The starting design was an antibody Fv modelled against an Ig-like domain-containing protein. Residues are numbered sequentially along each chain, without an antibody numbering scheme.

Target: MLTSTTPEDLAAAGQDGTYRCWATAYPLHETSSIPLGAHDATSPRLALRWLRERTRNVTDQLDMAYAQPGRYWLRDETEHERALAYLTTSTAYQLTLHDENTRYVLVAYPPGVTS

Starting design: VH: QVQLPESGPRLVKPSETLSLTCSVSGESIINYNVGWTWIRQHPGKGLEWIGNIYQGSITEYSPSLKTRLTISIDTSKNQFYLRLNSATAADTAVYYCARLLEVVTLQADLFDYLDVWGQGTTVTVSS VL: DIVMTQSPLSLPVTPGEPASISCRSSQSLVNDKGLNYLDWYLQKPGQSPQLLIYLASKRASGVPDRFSGSGSGTYFTLKISRVEAEDVGVYYCMQTRQDPYTFGQGTKVEIK

In silico complex, binder last:
Amino acid sequence: MLTSTTPEDLAAAGQDGTYRCWATAYPLHETSSIPLGAHDATSPRLALRWLRERTRNVTDQLDMAYAQPGRYWLRDETEHERALAYLTTSTAYQLTLHDENTRYVLVAYPPGVTS
Amino acid sequence: QVQLPESGPRLVKPSETLSLTCSVSGESIINYNVGWTWIRQHPGKGLEWIGNIYQGSITEYSPSLKTRLTISIDTSKNQFYLRLNSATAADTAVYYCARLLEVVTLQADLFDYLDVWGQGTTVTVSS
Amino acid sequence: DIVMTQSPLSLPVTPGEPASISCRSSQSLVNDKGLNYLDWYLQKPGQSPQLLIYLASKRASGVPDRFSGSGSGTYFTLKISRVEAEDVGVYYCMQTRQDPYTFGQGTKVEIK
Repeated sequence: MLTSTTPEDLAAAGQDGTYRCWATAYPLHETSSIPLGAHDATSPRLALRWLRERTRNVTDQLDMAYAQPGRYWLRDETEHERALAYLTTSTAYQLTLHDENTRYVLVAYPPGVTS
Repeated sequence: QVQLPESGPRLVKPSETLSLTCSVSGESIINYNVGWTWIRQHPGKGLEWIGNIYQGSITEYSPSLKTRLTISIDTSKNQFYLRLNSATAADTAVYYCARLLEVVTLQADLFDYLDVWGQGTTVTVSS
Repeated sequence: DIVMTQSPLSLPVTPGEPASISCRSSQSLVNDKGLNYLDWYLQKPGQSPQLLIYLASKRASGVPDRFSGSGSGTYFTLKISRVEAEDVGVYYCMQTRQDPYTFGQGTKVEIK
């Protein structure tokens, strides 16, 4: 299903907002998470660029079987268009990658998201 | 709206393979934020988590079932499957598929919950 | 495995009165940030389970505010401030702190 984005939503997000991007590892059965980097982007495109670079880095460290979802995501142009649509409509975008006992969550969080 | 109907044979003979299908409707099964999940409910007992499958066929299995269990996904049919080999009477249950939604907060807190459940299908293992 | 123990197993109620269900875990469900990985589900007669409460105390979308959850660590409570007829069914707690995810045995709430 396609959702439309109003011109005002795009203008607000692209002009004044900071898109907070980060990646975190969550080992199963542990209480602590491990930060894997963060970045403040000035536009949806720059936020997506950071997500793609970080996804590649995480994916490159995974064993081959666990790397496949990240490899698919990196080539999935339809999904990248969905991510841009989320960010331009003030919706956070996240993806989760796995290895045997760790989850890696990568997020771009646009300005103006309400809890 | 997302729906997760289960289907498959209602009667399975001991030692045979229990096979079920979950059809995902209302959204694409290609989803990087969910685990597609099987749960069962034994007669007179509570719920038991069976396992999850994630995008890219990455699986998590209940240790008690792992040696007999296969969960698989077919993205072209928008379906995922349960196969439990060497069925016994102890496998008699209502089987549910469900969606395990994974959520992260601004504070980087990660949690999940089962936000959509199928209607359930009863499987009886009997001679 | 984390064993989840519910009490009571059967809870007859009168509509309009409060109800309380407890859930105890064999291991702590809290993480270092104070989050408790304990959810509550309701299975109404003839239906599949539905989420009521997540992270011990947060209501899922569409859940009436007469439902509240509390507790931390190994002991948790679900309260219904004024039971309605539609609240009958079996209530389950579930931990998602570690694999395998495990449920309590269920508490059957029914009208007296």

VH made most of the contacts. CDR-H3 lay across the target's strands, meeting Trp22, Tyr26, Gln94 and Arg103, while CDR-H1 and CDR-H2 reached helical residues including Pro69 and Trp73. VL touched the target loop from His29 to Ser32. All structures and binding effects here are computed estimates and await experimental testing.

## Round 1: VH Y32R + D109E

This pair was predicted to be strongly deleterious and gave no reliable pose. VH Tyr32 had packed against target Trp73, Glu79 and Leu95, whereas VH Asp109 only grazed target Tyr26. Losing the aromatic ring was a plausible cause, though neither substitution was tested alone.

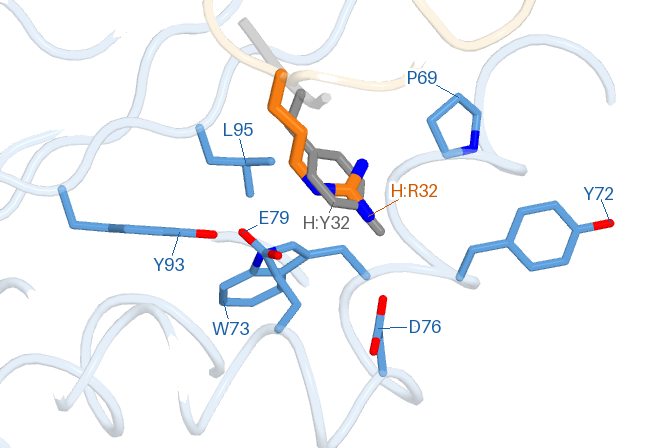
VH Y32R near target Trp73, Glu79 and Leu95, with the old side chain gray, the new one orange and target residues blue. These views use one predicted model apiece and draw its polar contacts as dashes; the description keeps to bonds found in a majority of the models.

## Round 2: VH Y32F

Y32F was predicted to be neutral and was not kept. Phenylalanine retained target Trp73, Leu95 and the backbone hydrogen bond with Thr96, exchanging Glu79 for Pro69. The hydroxyl appeared dispensable in this template.

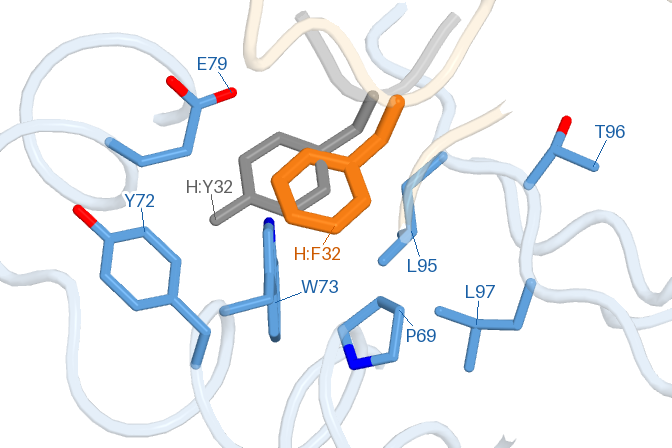
VH Y32F beside target Pro69, Trp73 and Leu95.

## Round 3: VH Y54V + E102D

Predicted affinity decreased sharply, and the complex could not be placed confidently. VH Tyr54 had packed on target His98 and hydrogen-bonded to Arg103; VH Glu102 had engaged target Thr96 and formed a salt bridge with Arg103. Both replacements were shorter and may have fallen short of these partners.

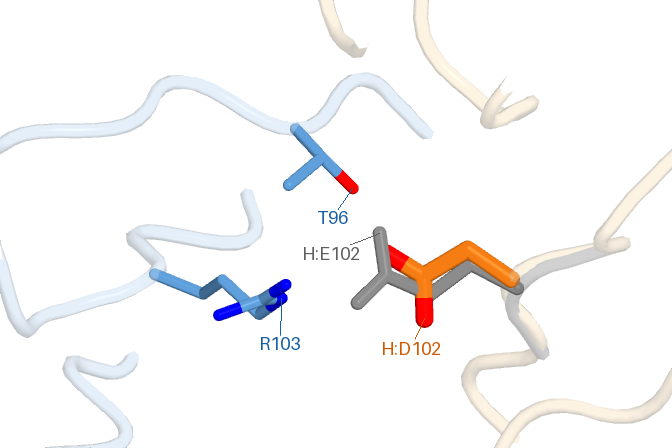
VH E102D, overlaid on the template's pose, with target Thr96 and Arg103.

## Round 4: VH L110F

L110F came out far behind in the prediction, without a dependable pose. The leucine had nestled against target Tyr26, Arg103 and Val105, a site whose shape may not accommodate a rigid ring.

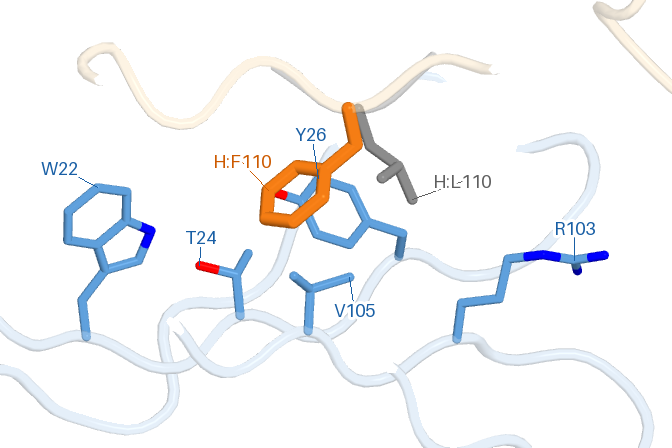
VH L110F, overlaid on the template's pose, with target Tyr26, Arg103 and Val105.

## Round 5: VH T105D

Aspartate here was predicted to diminish binding greatly, again leaving the pose uncertain. The threonine had only brushed target Trp22, so contacts did not explain the loss; an effect on CDR-H3 conformation was possible.

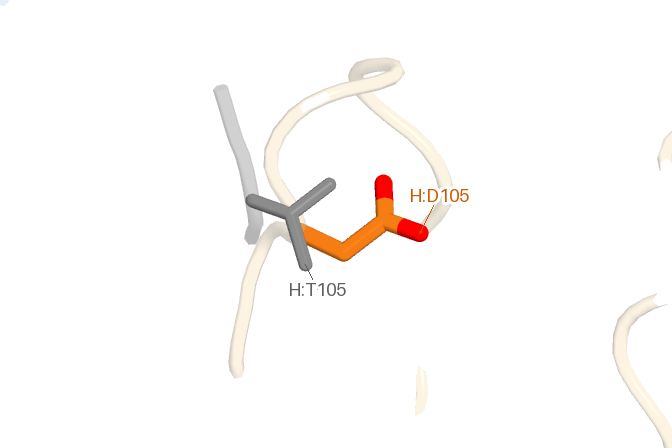
VH T105D overlaid on the template's pose, with no target residue close enough to draw.

## Round 6: VH G56Y + L106P

The pair was predicted to be beneficial and became the template. Where glycine had scarcely reached target Pro69, VH Tyr56 packed against Pro69 and Tyr72, plausibly covering exposed helix surface. VH Pro106 kept target Tyr109 and traded Trp22 for Ser115. VH Ala108 picked up target Trp22, and VH Gln55 gained a hydrogen bond to the target's Thr96 backbone.

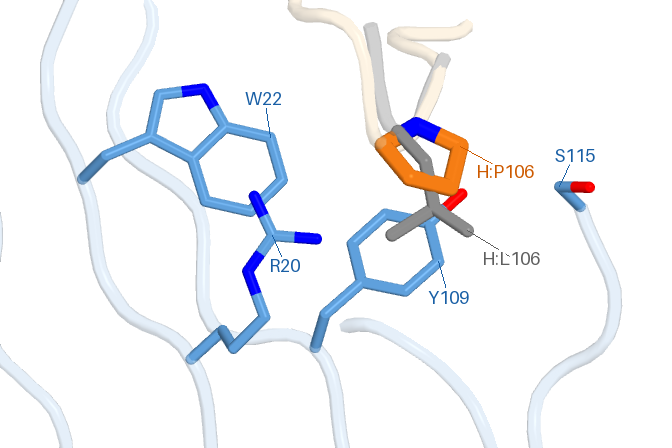
VH L106P among target Arg20, Trp22, Tyr109 and Ser115.

## Round 7: VL N31R

Predicted affinity increased, and N31R was carried forward. The asparagine had made no lasting contact. The longer arginine hydrogen-bonded to the backbone of target Glu30 and packed on Thr31, consistent with its ability to donate to exposed loop carbonyls. VL Asp32 also gained a bond to the target's Ser33 backbone.

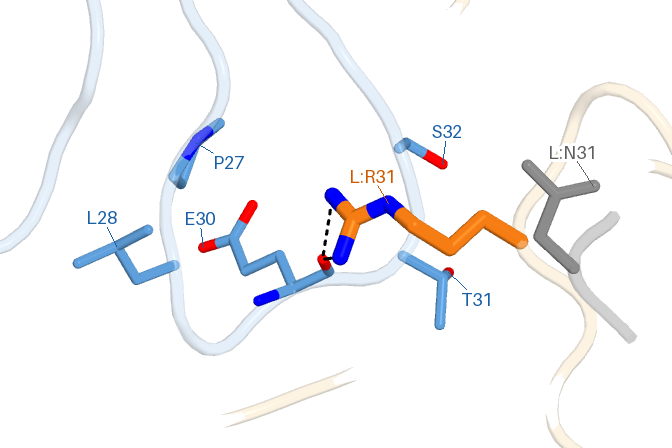
VL N31R beside target Pro27, Leu28, Glu30 and Thr31.

## Round 8: VH A108V + VL D32S

This combination came out behind in the prediction. VH Val108 lost alanine's packing on target Trp22 and its backbone bond to Tyr26, suggesting little room for branching. VL Ser32 kept only the backbone bond with target Thr31, giving up aspartate's contacts with target Ser32 and Ser33. VL Arg31 also lost its bond to target Glu30.

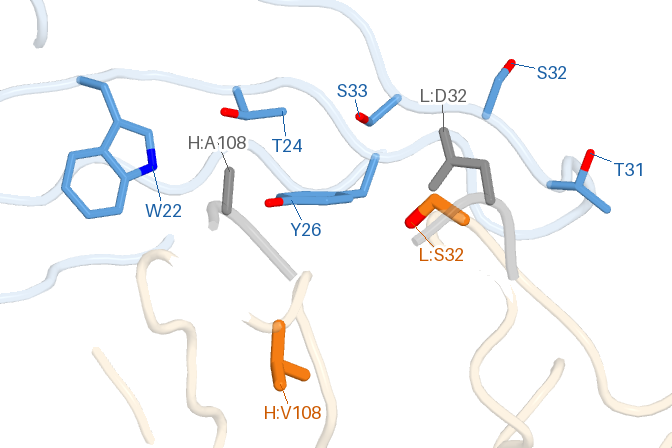
VH A108V and VL D32S with target Trp22, Tyr26, Thr31 and Ser32.

## Round 9: VH L110I

L110I was predicted to be strongly deleterious. Isoleucine still touched target Tyr26 and Val105 but no longer packed on Arg103. Together with round 4, this suggested that the site needed leucine's particular shape as well as its hydrophobicity.

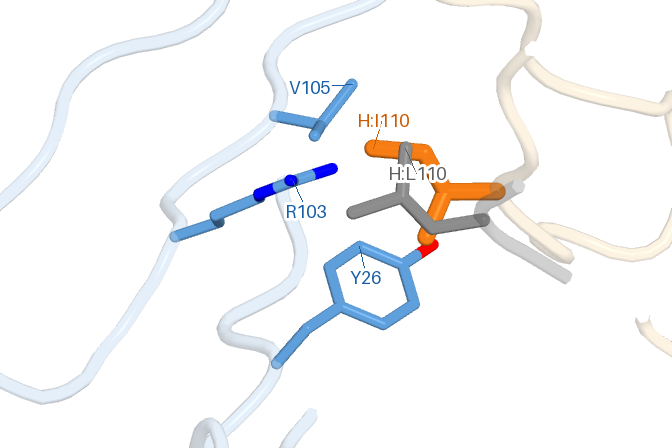
VH L110I against target Tyr26, Arg103 and Val105.

## Round 10: VH Q107N

Shortening this side chain left predicted affinity essentially unchanged, and the template stayed. Neither amide made steady contact with the target.

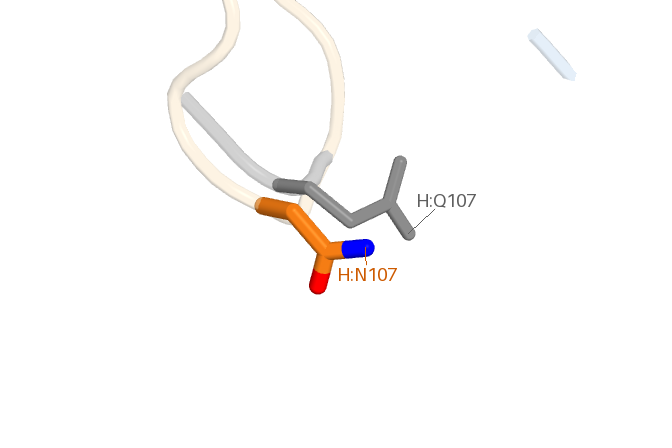
VH Q107N, with no target residue close enough to draw.

## Round 11: VH N33Y + V103N

These substitutions were predicted to diminish binding severely. VH Tyr33 preserved packing on target Gln94 and added a bond to its backbone, while VH position 103 remained marginal. However, VH Gln55 lost its bond to target Thr96, and VH Glu102 its packing there. The pair may have disturbed the fit along this strand.

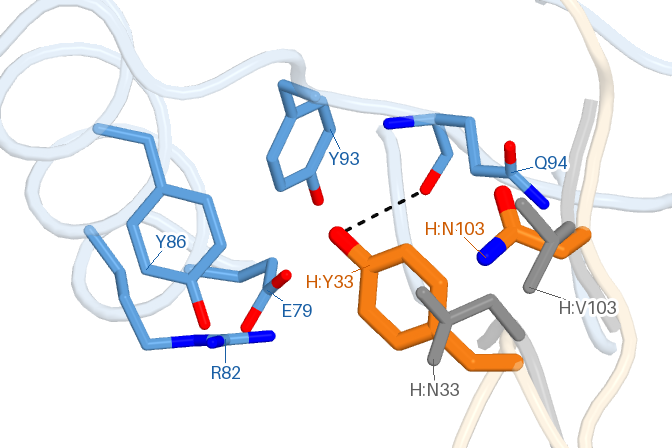
VH N33Y and V103N near target Arg82, Tyr93 and Gln94.

## Round 12: VH Y32W + VL R97K

The prediction was neutral, and neither substitution was retained. VH Trp32 kept tyrosine's contacts and added target Pro69, but VH Gln55 lost Pro69 and Thr96, perhaps offsetting this. VL Lys97 dropped arginine's faint contact with target Thr31.

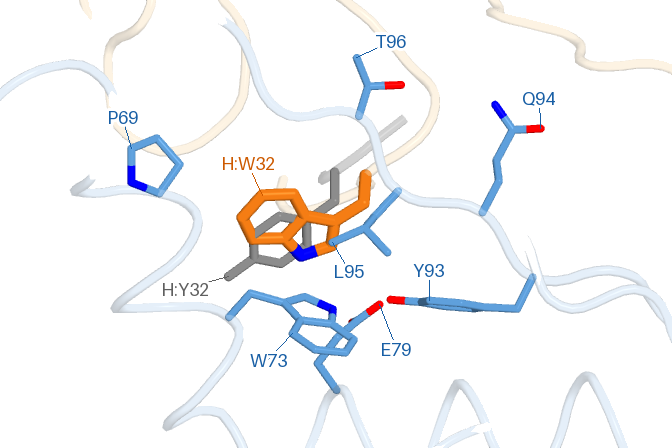
VH Y32W among target Pro69, Trp73, Glu79 and Leu95.

## Round 13: VH P106L

Restoring leucine was predicted to be neutral, so proline stayed. Both packed on target Tyr109, and leucine also reached Trp22 and Thr114. This pointed to G56Y as the likelier source of the gain in round 6.

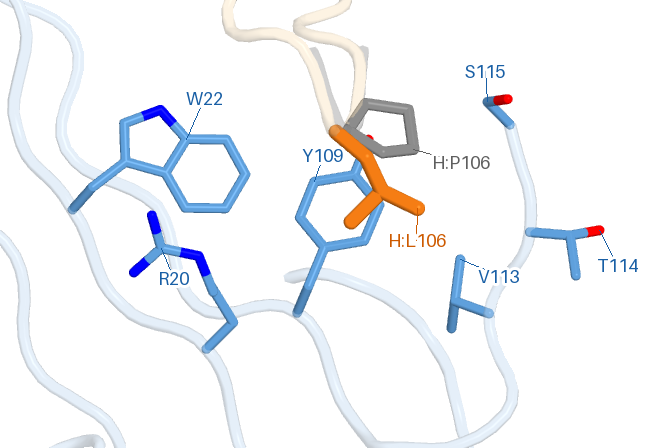
VH P106L beside target Trp22, Tyr109 and Thr114.

## Round 14: VH E60F + VL D32S

This pair came out ahead in the prediction and was adopted. VH Phe60 exchanged a salt bridge with target Arg103 for packing on His98 and Glu100; a ring may suit that surface, and VH Glu102 could still pair with the arginine. VL Ser32 shed aspartate's packing and its bond to target Ser33, but kept the backbone bond with Thr31 and added another to that backbone. Neither substitution was isolated, though D32S was evidently tolerable, which made A108V the stronger suspect in round 8.

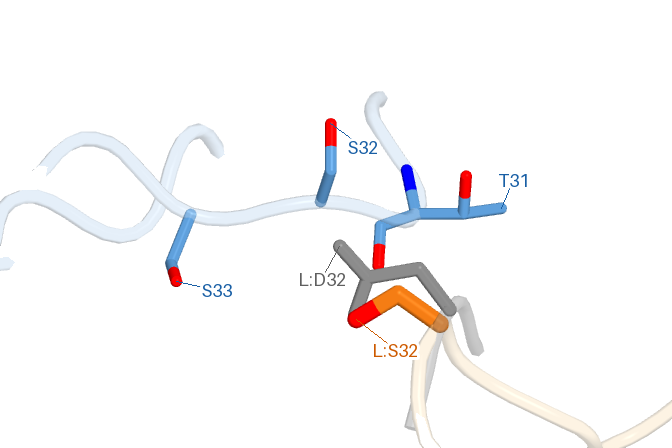
VL D32S beside target Thr31, Ser32 and Ser33.

## Round 15: VH D109Q

Removing this charge made no clear difference to predicted binding, and aspartate remained. Both residues only skimmed target Tyr26. That tolerance hinted that Y32R had been the costlier substitution in round 1.

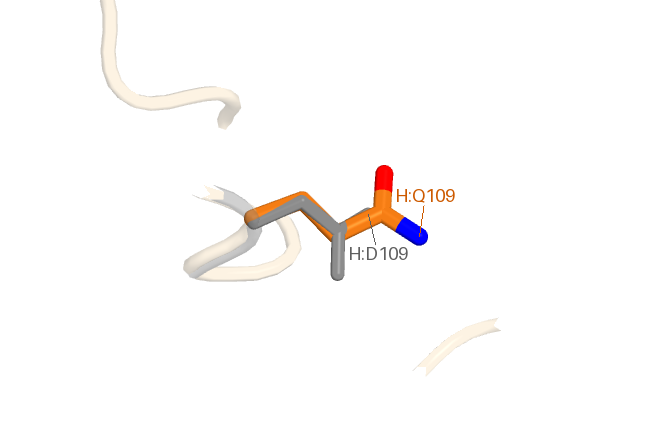
VH D109Q, with no target residue close enough to draw.

## Round 16: VH Q55V

Q55V was predicted to boost binding and was kept, although valine made less contact with target Pro69 than glutamine had. VH Ser57 took over packing on Pro69 from VH Ile58. VH Tyr32 lost target Leu95 but gained a hydrogen bond to Asp76, and VH Asn33 gained one to target Gln94. The benefit was probably indirect, through resettling of the neighbouring loops.

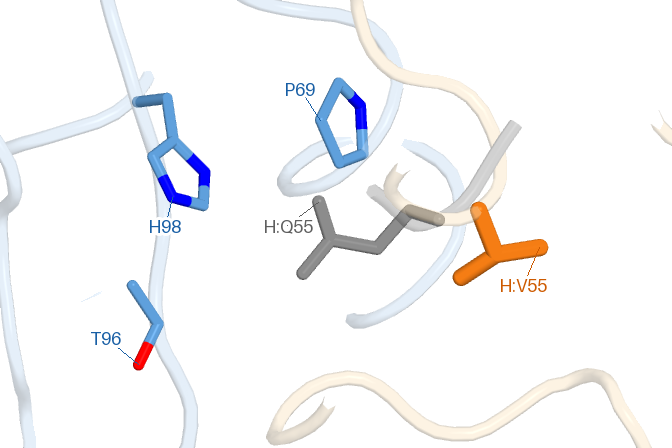
VH Q55V near target Pro69, Thr96 and His98.

## The resulting design

The best design carried VH Q55V, G56Y, E60F and L106P with VL N31R and D32S. It came out far ahead of the start in the prediction, with a confidently modelled interface.

Final design: VH: QVQLPESGPRLVKPSETLSLTCSVSGESIINYNVGWTWIRQHPGKGLEWIGNIYVYSITFYSPSLKTRLTISIDTSKNQFYLRLNSATAADTAVYYCARLLEVVTPQADLFDYLDVWGQGTTVTVSS VL: DIVMTQSPLSLPVTPGEPASISCRSSQSLVRSKGLNYLDWYLQKPGQSPQLLIYLASKRASGVPDRFSGSGSGTYFTLKISRVEAEDVGVYYCMQTRQDPYTFGQGTKVEIK

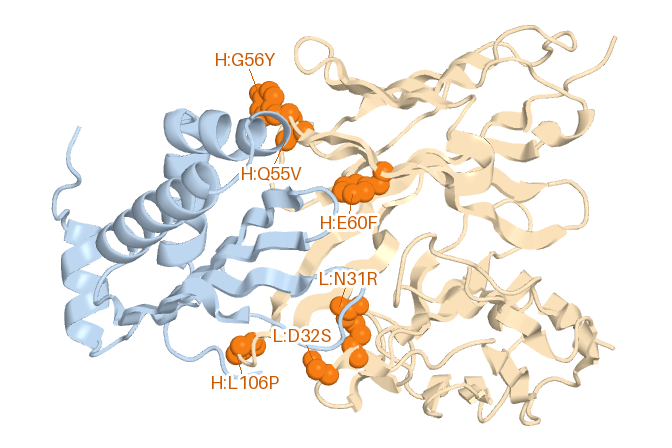
The final complex, with the target pale blue, the binder pale orange and side chains differing from the start as orange spheres.

The predictions favor preserving the CDR-H3 core on the target's strands: leucine at VH 110 against target Tyr26, Arg103 and Val105, Val104 against target Gln94, Val105 and Val107, and probably a small residue at VH 108 by target Trp22. Target Arg103 was modelled with acidic partners, VH Glu102 and Asp112, and a hydrogen bond from VL Tyr101.

Around that core, they favor aromatics at VH 32 against target Trp73, at VH 56 against Pro69 and Tyr72, and probably at VH 54 and 60 against His98. Valine is preferred to glutamine at VH 55, and arginine at VL 31 suits the target's loop backbone at Pro27, Leu28 and Glu30. VH 106, 107 and 109 tolerated modest changes.

The predictions argue against phenylalanine or isoleucine at VH 110 and aspartate at VH 105. They also disfavor the VH pairs Y32R + D109E, Y54V + E102D and N33Y + V103N, whose individual effects remained unresolved.